Editing a nanobody against a bacterial gamma-glutamylcyclotransferase

The target is a bacterial gamma-glutamylcyclotransferase, and the binder is a nanobody (VHH) of 114 residues.

Target sequence: MKYFAYGSNMSVARLQERVPGAIPKGLFTLKGHSLKFHKVSNDGSGKCDCQFTGNCKDDVFGALFEIQEEDEAKLDRFEGYVHGYDKKTVTVSNCKDESFKAIMYFATKTDPSLQPYSWYMHHVIYGATEIGVPDDYLEFLRSVKCIDDPNTKREKRELAIYGSDTVDPIENL

Starting nanobody: DVQLQESGGGLVQAGGSLRLSCAASGSTLSNFLVGWWRQAPGKEREFVARISRTGKLTLADSVKGRFTISIDSAENTLALQMNRLKPEDTAVYYCFALRGSGYWGQGTQVTVSS

Residues are numbered sequentially along each chain, not by an antibody scheme. Every structure here is computed, and every verdict on binding is a prediction drawn from those structures, not a measurement.

The starting design meets the target with all three CDR loops and part of its framework. Leu33 in CDR1 and Arg50 and Arg53 in CDR2 lie against target helices, around Val12, Ala13, Gln16, Thr129 and Glu130. Framework residues Trp37, Arg45 and Trp104, with Phe96 of CDR3, cover the target strand at Ile23 and Pro24. The backbone of Gly100 in CDR3 hydrogen bonds to the target's Leu27 and Ile131.

Each mutant carries one nanobody edit and is compared with the reference, the best design so far, which at first is the starting design.

1. Problem: Arg99 in CDR3 only grazes the target's Glu130 and Ile131. What follows from Arg99 to Asn? Solution: The edit is predicted to be damaging, and the reference stands. The mutant has no reliably modelled position on the target, and such faint original contacts do not explain why.

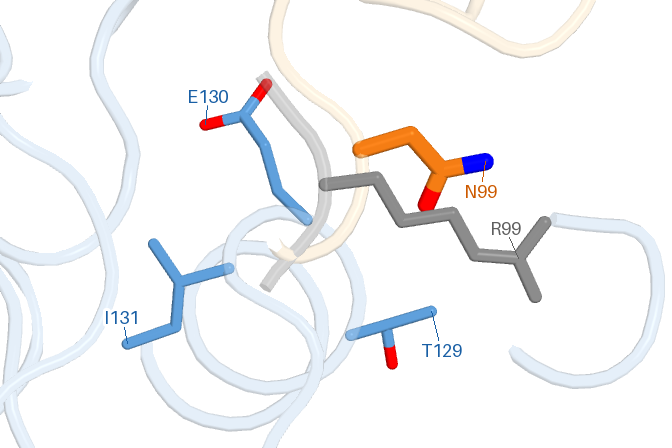
Arg99 to Asn near the target's Thr129, Glu130 and Ile131, with the old side chain gray, the new one orange and target residues blue. Throughout, dashed lines are the polar contacts of just the one model drawn; the text goes by what most predictions agree on, which may be fewer bonds.

2. Problem: Phe32 in CDR1 makes no consistent contact with the target. How does Phe32 to Asn fare? Solution: It brings a large predicted gain, and this mutant becomes the reference. Asn32 makes no steady contact either, but the nanobody's Leu98 now packs against the target's Glu130. The benefit is probably indirect: replacing a bulky ring with a small polar group may let the neighbouring loops settle differently.

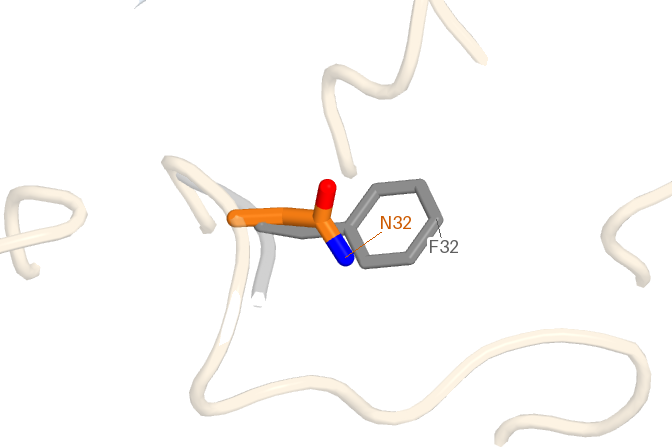
Phe32 to Asn, with no target residue close enough to draw.

3. Problem: Leu33 in CDR1 rests against the target's helical residues Val12 and Glu130. What does Leu33 to Ile do? Solution: The predicted loss is large, so Leu33 stays. No dependable pose emerges for the mutant. Isoleucine is equally large and similarly hydrophobic, but it branches closer to the backbone, which suggests that this site is sensitive to shape.

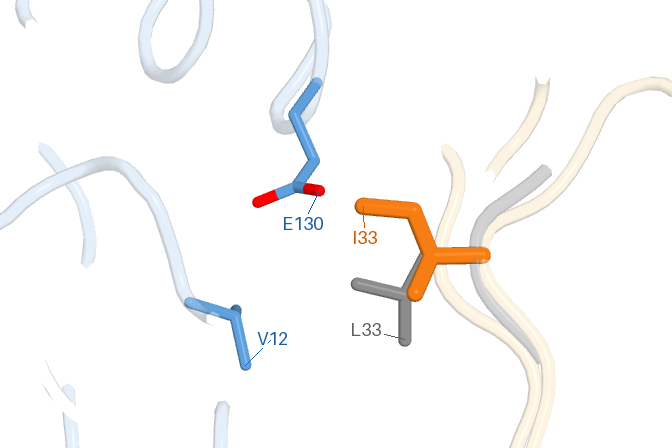
Leu33 to Ile, overlaid on the earlier design's pose, with the target's Val12 and Glu130.

4. Problem: Leu57 in CDR2 has no lasting contact with the target. What is the effect of Leu57 to Lys? Solution: The edit is predicted to be tolerated, with no real change, and is not kept. Lys57 also finds no steady partner. The position probably faces solvent enough to accept a charge.

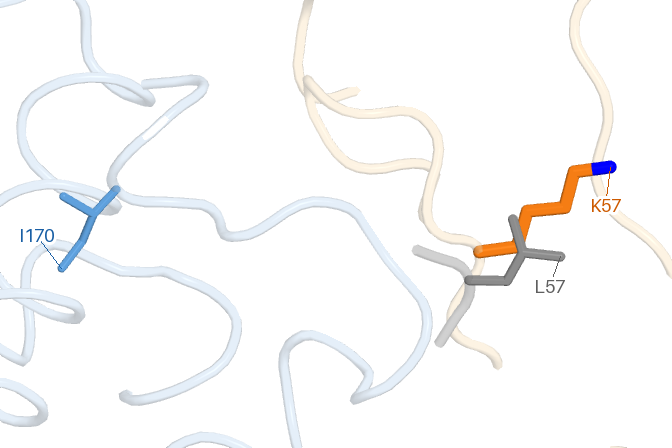
Leu57 to Lys, with the target's Ile170.

5. Problem: Arg50 in CDR2 packs against the target's Ala13 and hydrogen bonds to Gln16 on the same helix. What comes of Arg50 to Leu? Solution: This is predicted to be severely damaging, and the reference is unchanged. The mutant cannot be placed on the target with confidence. Leucine is shorter and has no side-chain hydrogen bond donor, so it probably cannot replace arginine's link to Gln16.

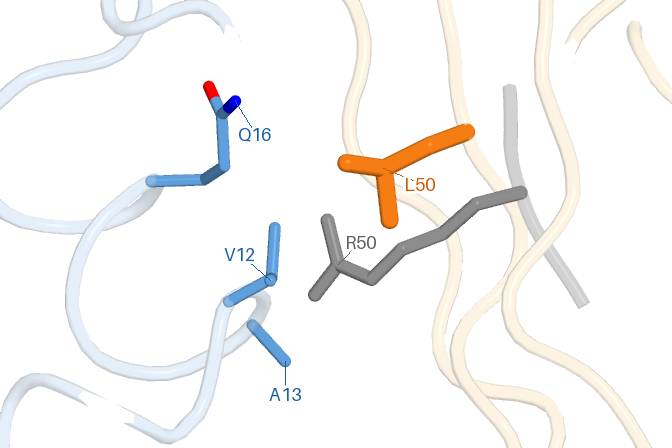
Arg50 to Leu, with the target's Val12, Ala13 and Gln16.

6. Problem: In the reference, Arg53 of CDR2 lies against the target's Thr129 and Glu130. How does Arg53 to Phe compare? Solution: The edit is predicted to be advantageous and joins Asn32 in a new reference. Phe53 keeps both contacts and adds the target's Tyr126, one helical turn away. A flat, nonpolar ring seems to cover this helix face better than a flexible charged chain, even with an acidic residue nearby.

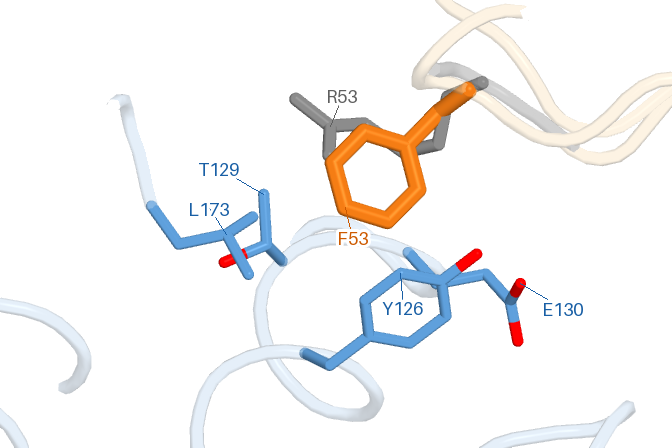
Arg53 to Phe, with the target's Tyr126, Thr129, Glu130 and Leu173.

7. Problem: Lys56 in CDR2 now lies along the target's Tyr162, Gly163 and Thr166, where a helix gives way to a loop. What happens with Lys56 to Trp? Solution: A predicted loss results, and Lys56 is retained. Trp56 touches Tyr162 and Gly163 but not Thr166, while the nanobody's Arg45 regains contact with the target's Ile23. The broad, rigid indole may fit this edge less easily than a slimmer side chain.

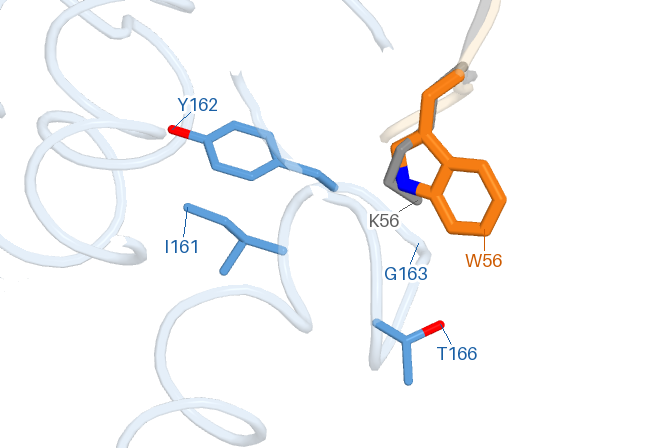
Lys56 to Trp, with the target's Ile161, Tyr162, Gly163 and Thr166.

8. Problem: Asn31 in CDR1 forms no regular contact with the target. Where does Asn31 to Ser lead? Solution: The prediction is essentially unchanged, so the edit is tolerated but not adopted. Ser31 also stays clear of the target, and a hydrogen bond from the nanobody's Tyr103 to the target's Lys96 disappears at no evident cost. Either small polar residue appears to serve here.

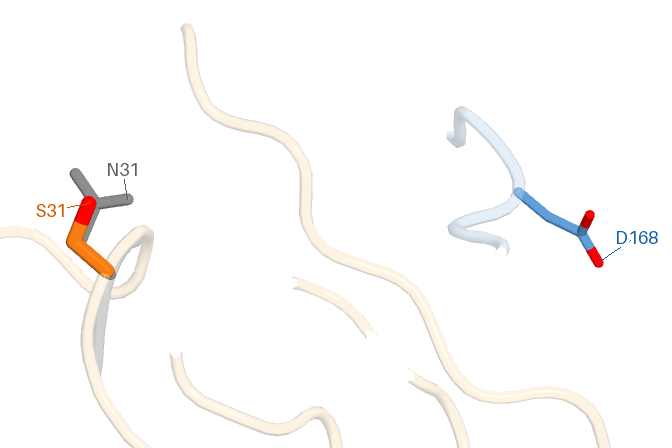
Asn31 to Ser, with the target's Asp168.

9. Problem: Gly102 in CDR3 shares a backbone hydrogen bond with Lys25 on the target strand. What does Gly102 to Ala bring? Solution: It brings a predicted gain, and Ala102 enters the reference alongside Asn32 and Phe53. Packing against Lys25 replaces the hydrogen bond. The nanobody's Gly100 recovers its backbone bond to the target's Ile131, while Tyr103 loses its bond to the target's Lys96. The added methyl probably fills a small space and may also restrain the loop.

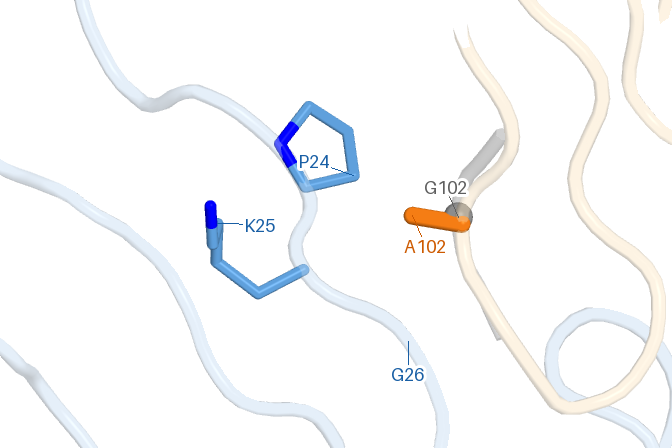
Gly102 to Ala, with the target's Pro24, Lys25 and Gly26.

10. Problem: In the updated reference, Leu33 still sits against the target's Val12 and Glu130. How does Leu33 to Ile fare in this setting? Solution: Again the predicted loss is large, and leucine remains. Ile33 touches Glu130 but misses Val12. The nanobody's Arg50 also loses the target's Ala13, and Leu98 loses Glu130 and Ile131. Leucine's reach seems to help seat the surrounding interface, which would account for both isoleucine mutants.

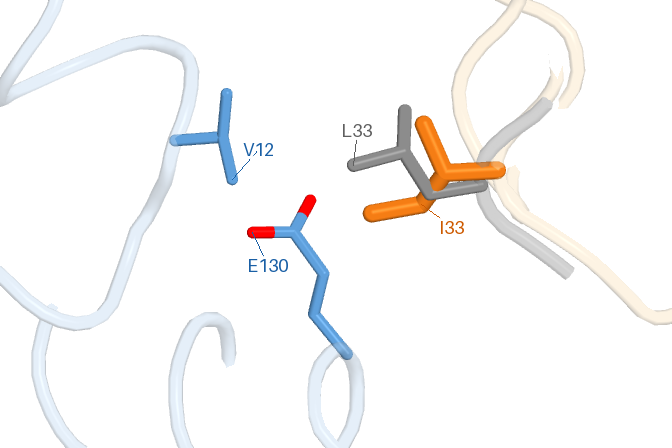
Leu33 to Ile, with the target's Val12 and Glu130.

11. Problem: Leu57 in CDR2 still lacks a steady target partner. What follows from Leu57 to Arg? Solution: The mutant is predicted to be about level with the reference, which stays. Arg57 forms a salt bridge with the target's Asp168, and the nanobody's Phe47 picks up contact with the target's Gln16. An exposed salt bridge may add little because water already satisfies both charges.

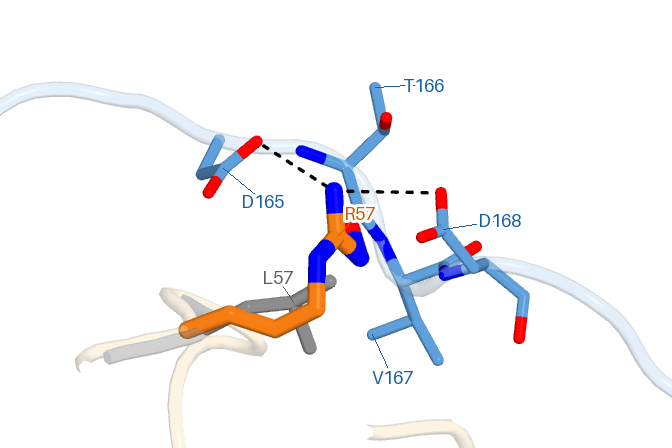
Leu57 to Arg, with the target's Asp165, Thr166, Val167 and Asp168.

12. Problem: Gly55 in CDR2 just brushes Thr166 in a target loop. What is the result of Gly55 to Asn? Solution: Neither a gain nor a loss is predicted, and Gly55 is kept. Asn55 has no consistent target contact. Asparagine can adopt some of the backbone shapes that glycine favors, which may explain why it is tolerated.

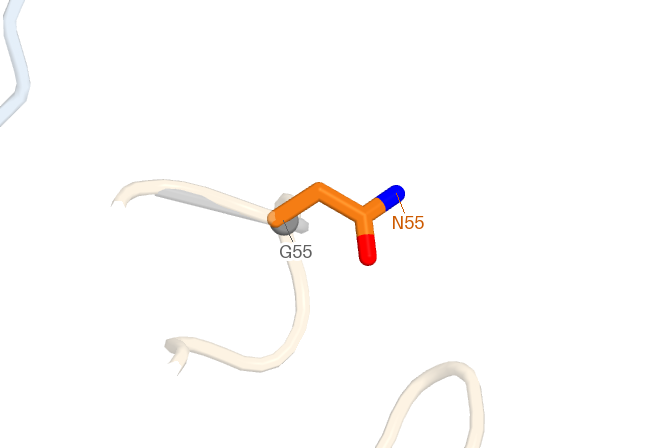
Gly55 to Asn, with no target residue near enough to show.

13. Problem: Lys56 in the current reference touches the target's Tyr162 and Gly163. How does Lys56 to Leu compare? Solution: It is predicted to be tolerated, without displacing the reference. Leu56 keeps only Tyr162, and the nanobody's Phe47 gains contact with the target's Gln16. The charge thus looks dispensable, and the earlier loss with tryptophan more likely reflects bulk or shape.

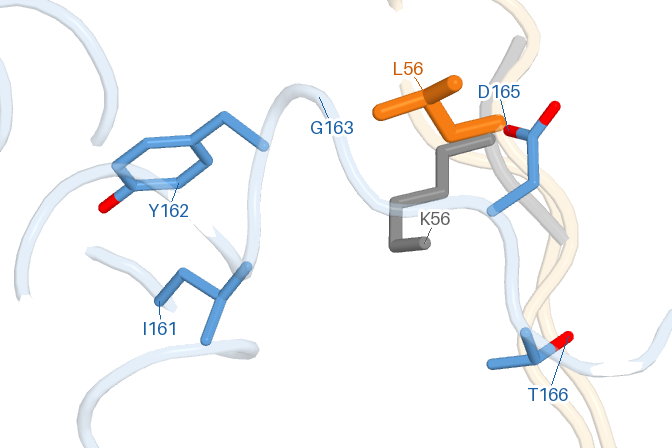
Lys56 to Leu, with the target's Ile161, Tyr162, Gly163, Asp165 and Thr166.

14. Problem: Ser52 in CDR2 makes only glancing contact with the target's Tyr126. What does Ser52 to Tyr do? Solution: The edit is predicted to be highly damaging and is discarded. The modelled complex has no trustworthy pose. Serine probably occupies a tight space beside the target helices, where a large ring would crowd its neighbours.

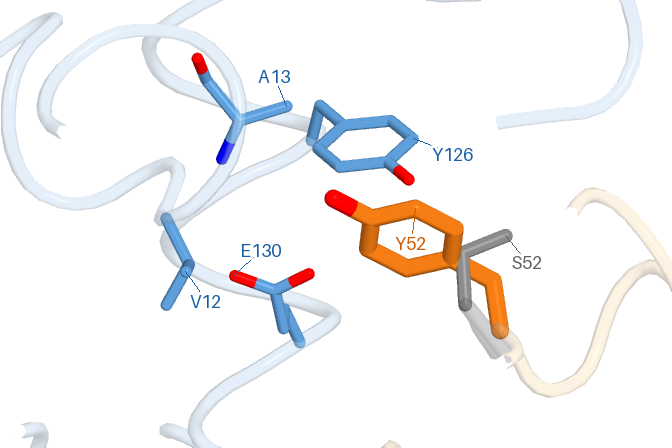
Ser52 to Tyr, overlaid on the earlier design's pose, with the target's Val12, Ala13, Tyr126 and Glu130.

15. Problem: Gly100 in CDR3 makes backbone hydrogen bonds with the target's Leu27 and Ile131. What comes of Gly100 to Arg? Solution: The predicted effect is neutral, and the reference holds. Arg100 preserves both bonds, packs against the target's Leu27 and Gly132, and hydrogen bonds to the Gly132 backbone. Their benefit may be offset by the cost of ordering a long, flexible side chain.

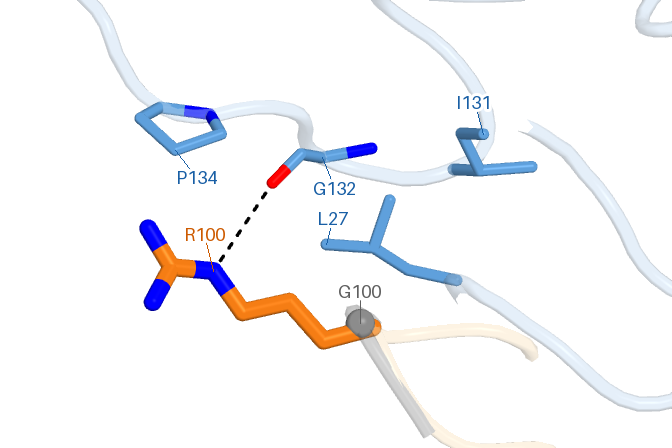
Gly100 to Arg, with the target's Leu27, Ile131, Gly132 and Pro134.

16. Problem: Ala102 in CDR3 nestles against the target's Lys25. What happens with Ala102 to Trp? Solution: A large loss is predicted, so alanine stays. Trp102 touches the target's Pro24 as well as Lys25, but framework Trp37 loses its own contact with Pro24. A space that suits a methyl seems too small for an indole, which may push the framework off the strand.

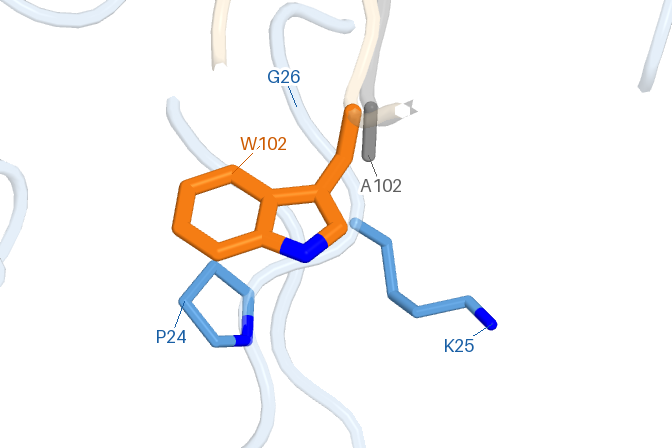
Ala102 to Trp, with the target's Pro24, Lys25 and Gly26.

17. Problem: Gly100 still links CDR3 to the backbone of the target's Leu27 and Ile131. How does Gly100 to Leu fare? Solution: This edit is predicted to be tolerated, with no net change, and is not carried forward. Leu100 retains both bonds and touches the target's Gly132, while the nanobody's Leu98 shifts from Glu130 and Ile131 to the target's Pro24. As with arginine, the backbone seems to matter more than the side chain.

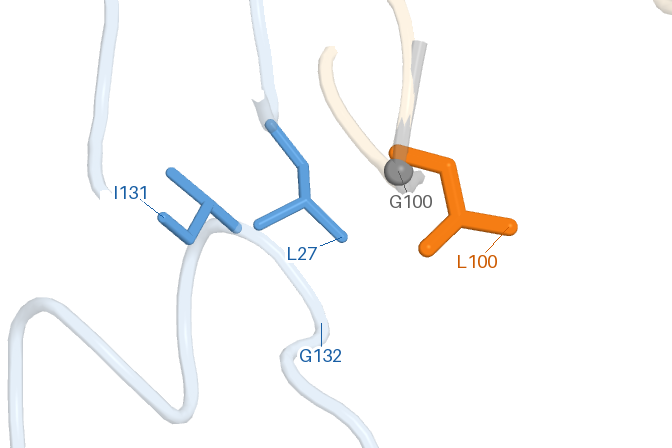
Gly100 to Leu, with the target's Leu27, Ile131 and Gly132.

18. Problem: Arg99 in CDR3 has no steady target contact in the current reference. What is the effect of Arg99 to Thr? Solution: The prediction hardly moves, and the reference is retained. Thr99 makes no stable contact either, and the nanobody's Gly100 loses its backbone bond to the target's Ile131. Arginine is therefore not essential here. The earlier loss with asparagine could reflect that residue's backbone preferences or the different reference.

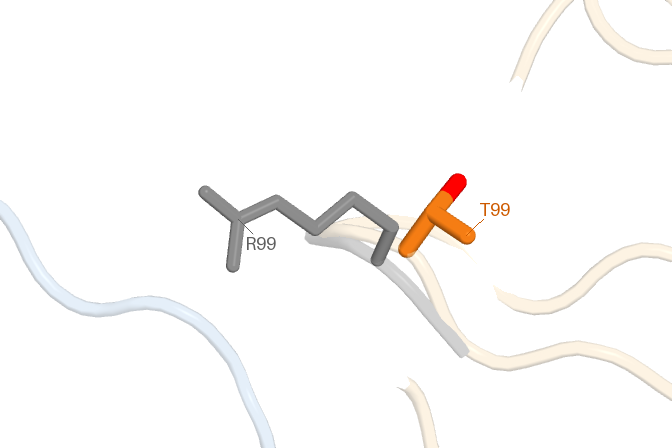
Arg99 to Thr, with no target residue within drawing range.

The best design overall is mutant 9, which combines Phe32 to Asn, Arg53 to Phe and Gly102 to Ala. It shows a large predicted gain over the start, and its interface is modelled with confidence.

Final nanobody: DVQLQESGGGLVQAGGSLRLSCAASGSTLSNNLVGWWRQAPGKEREFVARISFTGKLTLADSVKGRFTISIDSAENTLALQMNRLKPEDTAVYYCFALRGSAYWGQGTQVTVSS

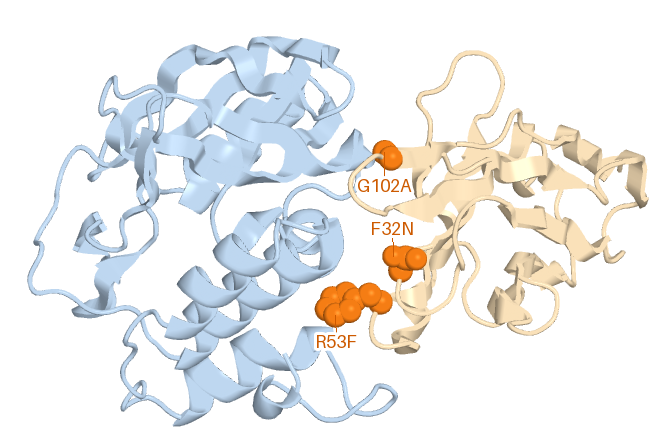
The final complex, with the target pale blue, the nanobody pale orange and side chains that differ from the start as orange spheres.

On the target's helices, the predictions favor the nanobody's Leu33 against Val12 and Glu130, the long hydrogen bond donor Arg50 at Ala13 and Gln16, and the aromatic Phe53 across Tyr126, Thr129 and Glu130. Just outside the interface, they prefer polar asparagine to phenylalanine at nanobody position 32.

Along the target strand, they favor a small side chain, Ala102, against Lys25. The nanobody's Trp37 and Phe96 cover Pro24, Trp104 covers Ile23, and Leu98 rests on the helical Glu130 and Ile131, though these four were never edited. Nanobody position 100 bonds to the target's Leu27 and Ile131 through its backbone and accepts varied side chains.

The predictions argue against isoleucine at nanobody position 33, leucine at 50, asparagine at 99, and large rings at 52, 56 and 102. Added contacts at 57 and 100 bring no predicted gain, so this target appears to reward a close fit more than extra contacts at its edges.